# Substitutions in a minibinder against a Nonomuraea EF-hand protein

The binder covers a surface of helices and adjoining loops, where nonpolar side chains lie beside an acidic edge. The target is a calcium-binding protein of the EF-hand superfamily from Nonomuraea, or possibly one domain of it. All structures and binding effects here are computed estimates that await experimental confirmation.

Target sequence: MLTALQERKLDRAFGHMDVDRSGDLELDDLIALGVRVLAAFGVSPDSDLGHRLFGTYTDFWEVLLAKIDLDGDRKISREEYRLGMNTAFIEDPDGYERALRPAIQATLDVTDVNGNRMLDLEEFQRFQSAFGTSPEDAELAFRKIDTDGSGALSIEELVEAGRQFYLSEDPDLTGNWLFGPV

Starting binder, 93 residues: DPRARLLRLLVGEDDDDDERAYRRVKREFGLEGDDEEEDPELLEEFRALRREARRELRDLEKAPPAVLAYWFRRFLGFLFRLARRILERRRRR

Computed backbone of the complex, before any changes:
Amino acid sequence: MLTALQERKLDRAFGHMDVDRSGDLELDDLIALGVRVLAAFGVSPDSDLGHRLFGTYTDFWEVLLAKIDLDGDRKISREEYRLGMNTAFIEDPDGYERALRPAIQATLDVTDVNGNRMLDLEEFQRFQSAFGTSPEDAELAFRKIDTDGSGALSIEELVEAGRQFYLSEDPDLTGNWLFGPV
Amino acid sequence: DPRARLLRLLVGEDDDDDERAYRRVKREFGLEGDDEEEDPELLEEFRALRREARRELRDLEKAPPAVLAYWFRRFLGFLFRLARRILERRRRR
Repeated sequence: MLTALQERKLDRAFGHMDVDRSGDLELDDLIALGVRVLAAFGVSPDSDLGHRLFGTYTDFWEVLLAKIDLDGDRKISREEYRLGMNTAFIEDPDGYERALRPAIQATLDVTDVNGNRMLDLEEFQRFQSAFGTSPEDAELAFRKIDTDGSGALSIEELVEAGRQFYLSEDPDLTGNWLFGPV
Repeated sequence: DPRARLLRLLVGEDDDDDERAYRRVKREFGLEGDDEEEDPELLEEFRALRREARRELRDLEKAPPAVLAYWFRRFLGFLFRLARRILERRRRR
């Protein structure tokens, strides 16, 4: 059973992909998100990183579809997205490790253009722009996650923030702020 | 075939209006903005790509898998260039 906080976060995540506001998700919405992430960091879709990104997005999509009793049109409503995310990942840690965490990891690996495994605020804002997050909300998110005030976030910290955002019901976790206020 | 579905955005089911098709692609990929200027170089790139694709993909549902793969890569390459141009402009505003 999803809490109200979890529903709000999943609605936010649905909006990251349903940019044309059709009310339904298809695989091409995930492809579009991947294109925006790669473009934001100048990484070719025909690179090793690009191939991994689209591969993990496709795997994630197939796991999500498998948990929803579809009529075969391979489109997901917002309500079906909530159910699928809960069933496939929130209630199933093996599903998360197999299909959602790799997509989170692949996305964040694209952001590490200089190889140092850290994002400063500008890089974080660039990452967030691919998801439609304003620079102001991205700065709020950065400050919330950067609890030691170092001015940089590691890839590992951001993967954990992603886990908290997509899975957790705990309102006190900093990962709730990953894409700004919910 | 999900590649054929995506390529329908390029080829189109409607009239031959390249500018309308181009704006539809931008909207579907989250790249359309109310105050954004049209980039004439990208529009011409889209027109050329669309013209070629329409000639070779007359029936998307019957296209061989290798033809779909080729055009899918071509279209992804264009989408990447479009997204990069637009996101770079948004960053500088």

The binder initially meets the target through helices 1, 2 and 4. Each step is compared with the baseline, the best design up to that point. All substitutions are in the binder.

## Step 1: P2S and R5Y

With P2S and R5Y together in helix 1, predicted affinity is lower. In the baseline, Pro2 rests against target Leu27 and Arg5 forms a salt bridge with target Glu26. The variant has no reliable modelled placement. Losing the proline ring or the positive charge could matter, but the two cannot be separated here.

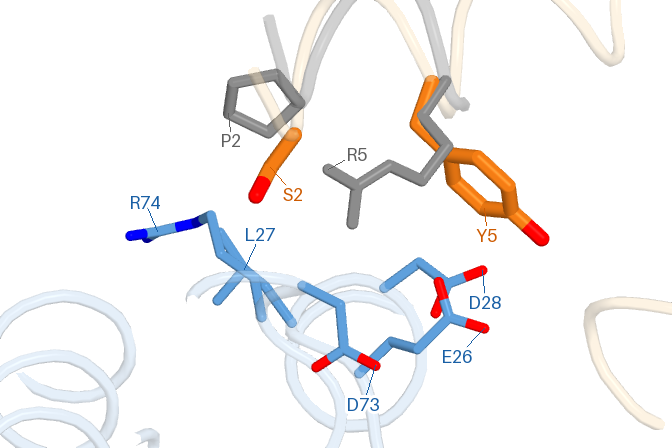
P2S and R5Y near target Glu26, Leu27, Asp28 and Arg74, with old side chains gray, new ones orange and target residues blue. Each close-up shows one of several predicted models, with close polar atoms joined by dashes; the text goes by what most predictions agree on, which may be fewer bonds.

## Step 2: R84K

R84K, in helix 4, leaves predicted affinity about the same. Arg84 only grazes target Ala39 and Gly42, and lysine grazes Ala39. With so little contact, one long basic side chain apparently serves as well as another. The baseline is retained.

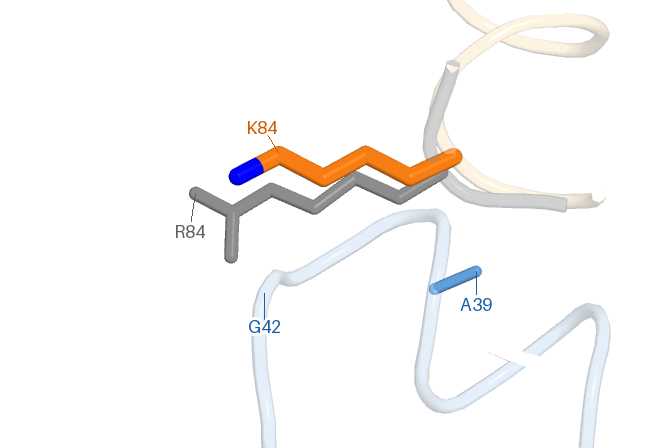
R84K beside target Ala39 and Gly42.

## Step 3: R84P

R84P is strongly disfavored by the calculation. Arginine's light contact with target Ala39 and Gly42 seems too small to explain this, and the variant's position is uncertain. Proline lacks the amide hydrogen needed for helical hydrogen bonding, so it probably distorts helix 4.

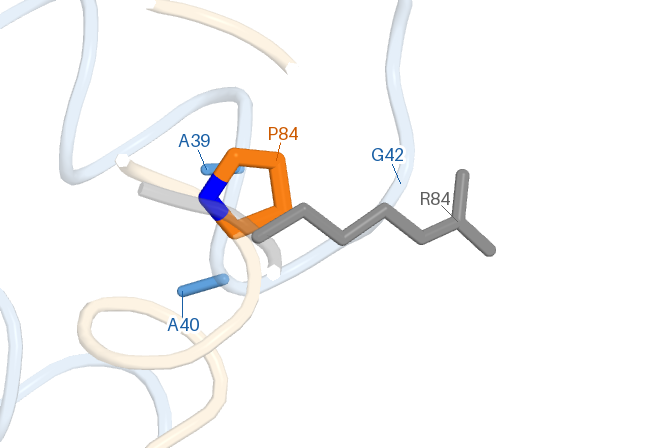
R84P laid onto the baseline pose, near target Ala39, Ala40 and Gly42.

## Step 4: F80D

Predicted affinity falls sharply with F80D. Phe80, in helix 4, lies against target Leu38, Ala39 and the loop from Gly42 to Pro45. No dependable complex emerges with aspartate, which is probably too short and too costly to strip of water for this largely nonpolar patch.

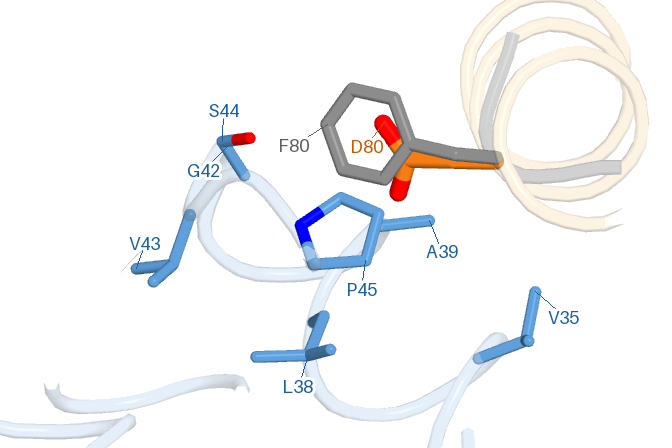
F80D laid onto the baseline pose, near target Val35, Leu38, Ala39 and Gly42 to Pro45.

## Step 5: R5Y and R73Y

The combination of R5Y and R73Y is expected to enhance affinity. In helix 1, Tyr5 replaces the salt bridge to target Glu26 with a hydrogen bond and lies against target Leu27 and Arg74. In helix 4, Arg73 has no consistent partner, whereas Tyr73 meets target Pro45 and His51.

Elsewhere, binder Pro2 gains target Thr58 and Glu62, binder Leu9 gains target Asp28, and binder Arg91 leaves the like-charged target Arg126. Binder Phe29 loses a backbone hydrogen bond to target Arg36, and binder Leu87 loses target Ala40. Added aromatic packing plausibly helps, though neither substitution can be credited alone. Both enter the baseline.

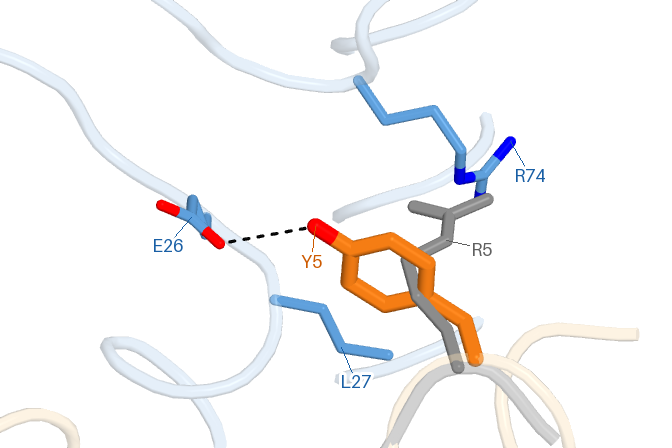
R5Y near target Glu26, Leu27 and Arg74, with the old binder laid onto the new pose.

## Step 6: F29S and L79I

When F29S is paired with L79I, predicted affinity falls. Phe29, in helix 2, sits against target Asp28, Ile31 and Ala32, while Leu79, in helix 4, touches target Val35. The variant cannot be placed reliably. Serine removes a large nonpolar surface and isoleucine alters a side chain's shape, so either could be responsible. Neither is kept.

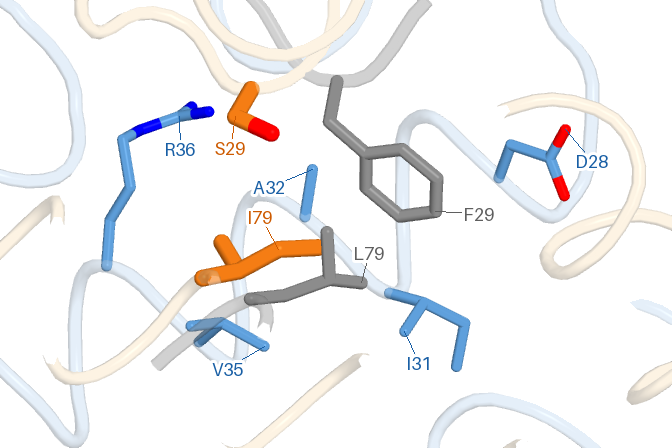
F29S and L79I near target Asp28, Ile31, Ala32, Val35 and Arg36.

## Step 7: L6R

L6R is expected to reduce affinity greatly. Leu6, in helix 1, contacts target Asp28 and Ile31, while the arginine variant has no well-defined binding mode. A nearby aspartate might seem to invite a positive charge, but the site more likely needs a compact hydrocarbon against Ile31.

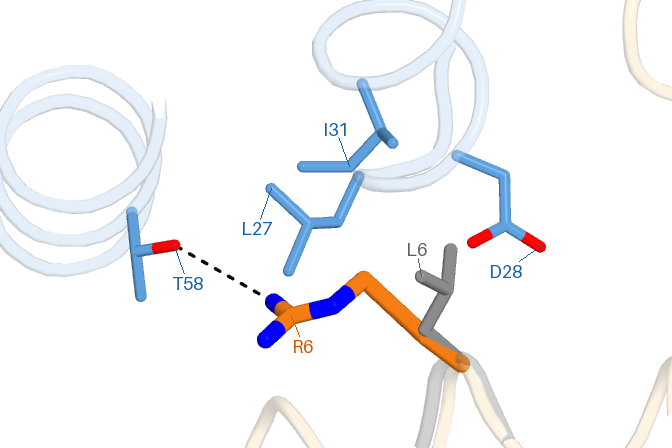
L6R near target Leu27, Asp28, Ile31 and Thr58.

## Step 8: Y73P

With Y73P, predicted affinity is much lower. The substitution removes the ring that covers target Pro45 and His51, and the modelled arrangement becomes uncertain. Proline may also bend helix 4, so the result does not measure the ring's contribution alone.

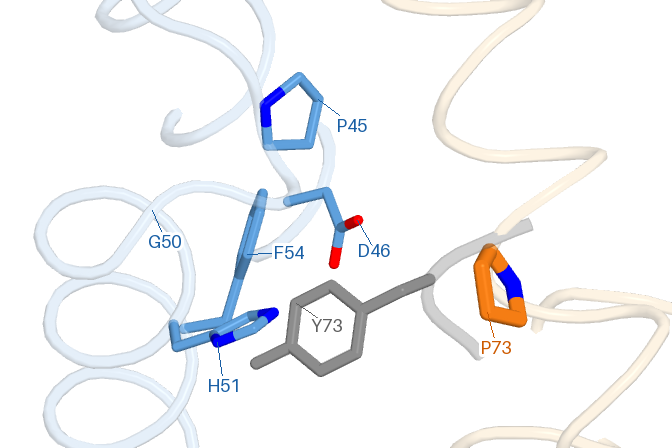
Y73P near target Pro45, Asp46, Gly50, His51 and Phe54.

## Step 9: F80I

The calculation disfavors F80I. Isoleucine keeps target Leu38, Ala39 and Pro45 and adds Val35, but loses the phenylalanine's contacts with Gly42, Val43 and Ser44. Binder Phe29 also gains target Val35, and binder Leu87 loses target Ala39. The penalty is milder than with aspartate, suggesting that nonpolar character helps but reaching the loop takes a larger side chain. Phe80 stays.

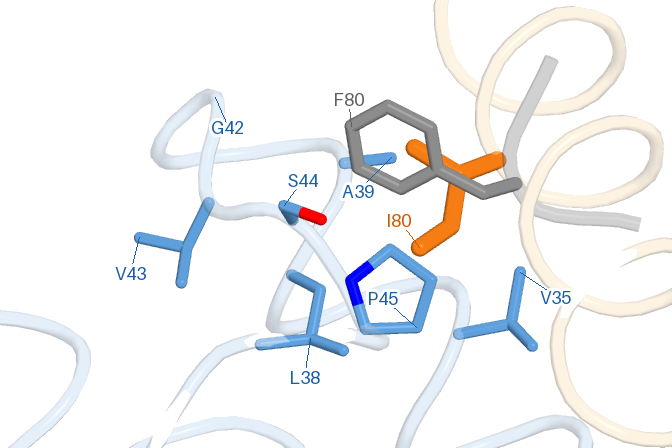
F80I near target Val35, Leu38, Ala39 and Gly42 to Pro45.

## Step 10: L31F

Predicted affinity rises substantially with L31F. Leu31, in the binder loop after helix 2, makes no lasting contact with the target. Phenylalanine reaches target Val35 and Arg36, probably because its broad ring can span the gap and cover both a small hydrophobic residue and part of an arginine. Phe31 joins the baseline.

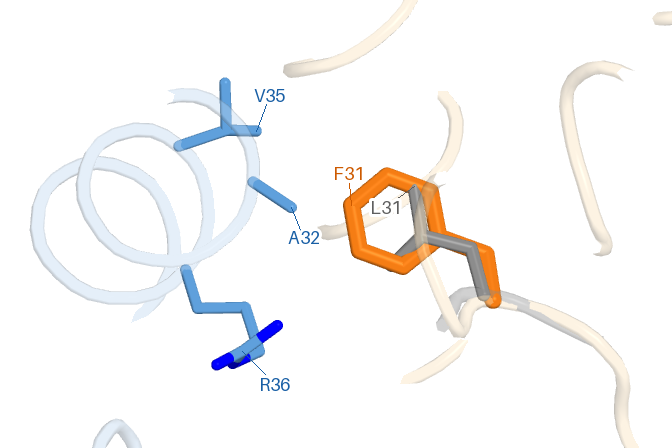
L31F beside target Ala32, Val35 and Arg36.

## Step 11: F80E

F80E is heavily disfavored by the calculation. Phenylalanine's packing from target Leu38 to Pro45 gives way to a complex that cannot be modelled with confidence. Glutamate is longer than aspartate yet also fares badly, consistent with a patch that resists negative charge and prefers a broad hydrophobic group.

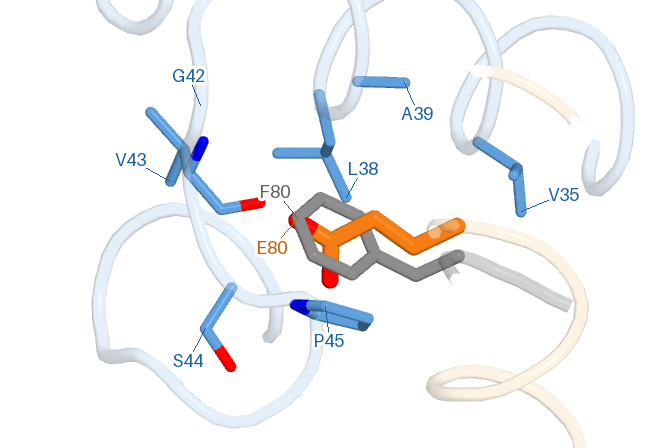
F80E near target Val35, Leu38, Ala39 and Gly42 to Pro45.

## Step 12: R84K

On the current baseline, R84K is expected to reduce affinity. Arg84 now both touches target Ala39 and hydrogen-bonds to its backbone, and lysine keeps only the packing. The lost bond may explain the difference from step 2, where arginine had none to lose. Arg84 is retained.

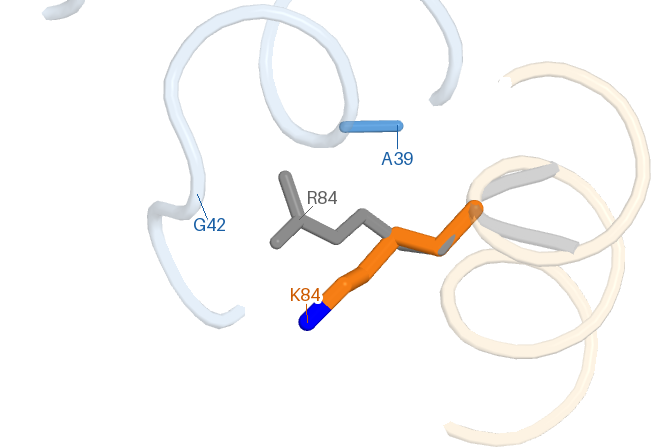
R84K next to target Ala39 and Gly42.

## Step 13: Y5I

Predicted affinity is essentially unchanged by Y5I. Tyr5 hydrogen-bonds to target Glu26 and touches Leu27, whereas isoleucine contacts target Arg74 instead. Binder Glu28 also approaches the like-charged target Asp29. The tyrosine's hydrogen bond thus appears dispensable, although the baseline keeps Tyr5.

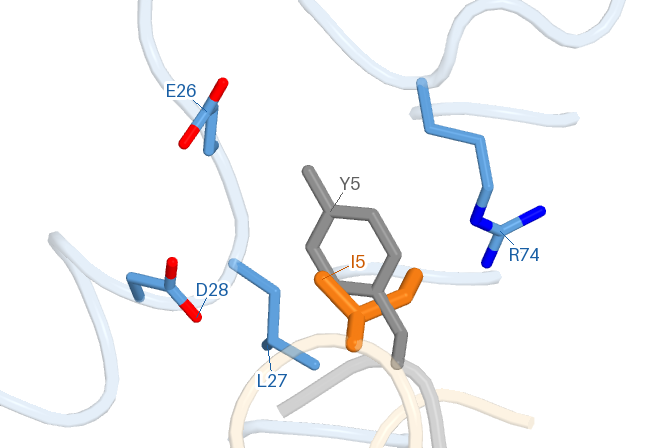
Y5I near target Glu26, Leu27, Asp28 and Arg74.

## Step 14: L6I

With L6I, predicted affinity is much higher. Isoleucine preserves leucine's contacts with target Asp28 and Ile31 and adds Leu27. Binder Phe31 gains target Ala32, and binder Glu28 moves away from the like-charged target Asp20. Since the two residues are isomers, the benefit probably comes from shape, with isoleucine's branching fitting a site where arginine is disfavored. Ile6 is carried forward.

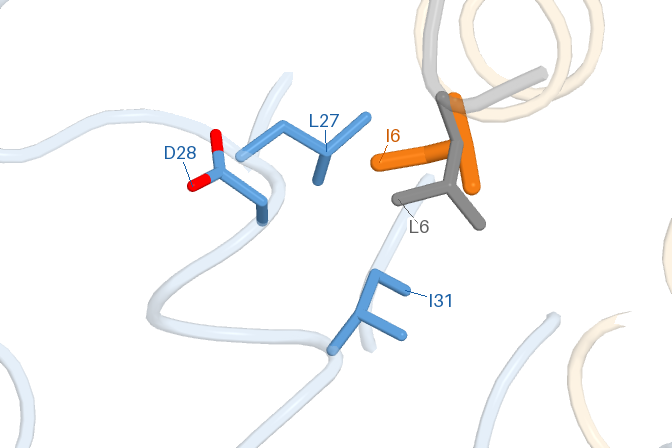
L6I against target Leu27, Asp28 and Ile31.

## Step 15: L76P

L76P produces a steep fall in predicted affinity. Leu76, in helix 4, rests on target Pro45 and Phe54, and the variant yields no trustworthy placement. Proline likely both removes this hydrophobic packing and disrupts the helix.

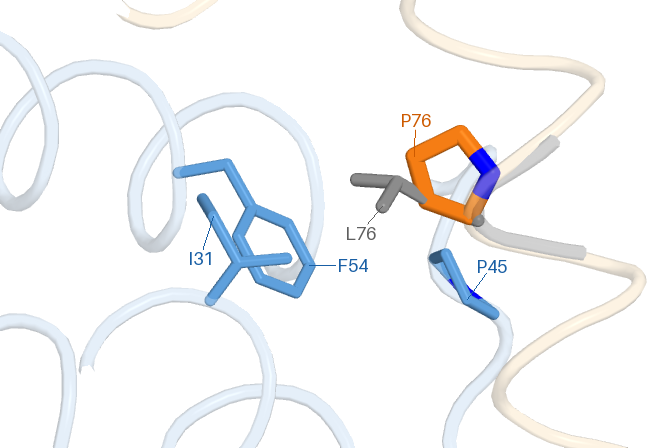
L76P laid onto the baseline pose, near target Ile31, Pro45 and Phe54.

## Step 16: P65E

Predicted affinity holds roughly steady with P65E. Neither proline nor glutamate makes a persistent target contact from this position early in helix 4, which probably explains the tolerance. The baseline keeps Pro65.

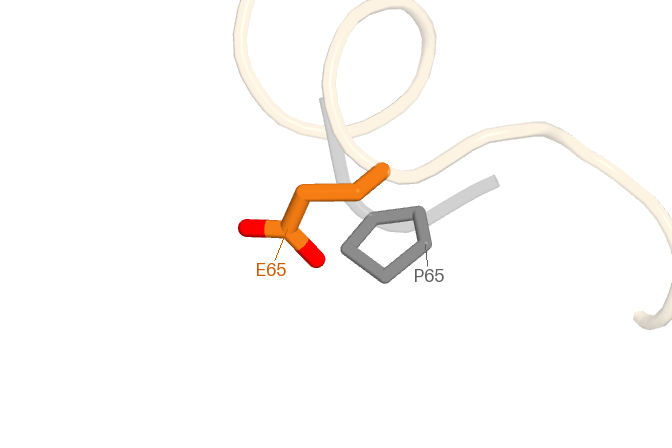
P65E, with no target residue close enough to be drawn.

## The resulting design

The best design is the one from step 14, carrying R5Y, L6I, L31F and R73Y. Its predicted affinity is much higher than that of the starting binder, and its interface is modelled with confidence.

Final sequence: DPRAYILRLLVGEDDDDDERAYRRVKREFGFEGDDEEEDPELLEEFRALRREARRELRDLEKAPPAVLAYWFYRFLGFLFRLARRILERRRRR

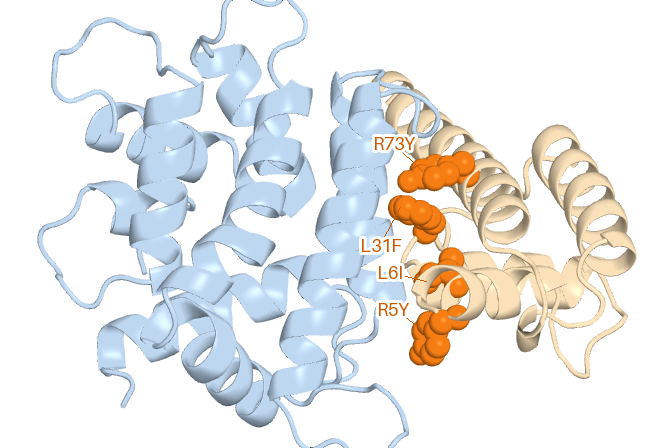
The whole final complex, with the target pale blue, the binder pale orange and side chains that differ from the start as orange spheres.

## What the predictions favor

The predictions favor hydrophobic side chains matched in shape to each patch. On helix 4, binder position 80 prefers phenylalanine, spanning target Leu38, Ala39 and the adjoining loop. Binder Tyr73 and Leu76 cover target Pro45 and Phe54, while arginine is preferred at 84 when it can bond to the target's Ala39 backbone.

Binder Phe29 and Phe31 cover the target helix from Asp28 to Arg36, with the ring at 31 strongly favored over leucine. Position 6 prefers isoleucine against target Leu27 and Ile31. Position 5 accepts tyrosine or isoleucine, and position 65 proline or glutamate.

The calculations argue against acidic residues at 80, arginine at 6, and proline at 73, 76 or 84.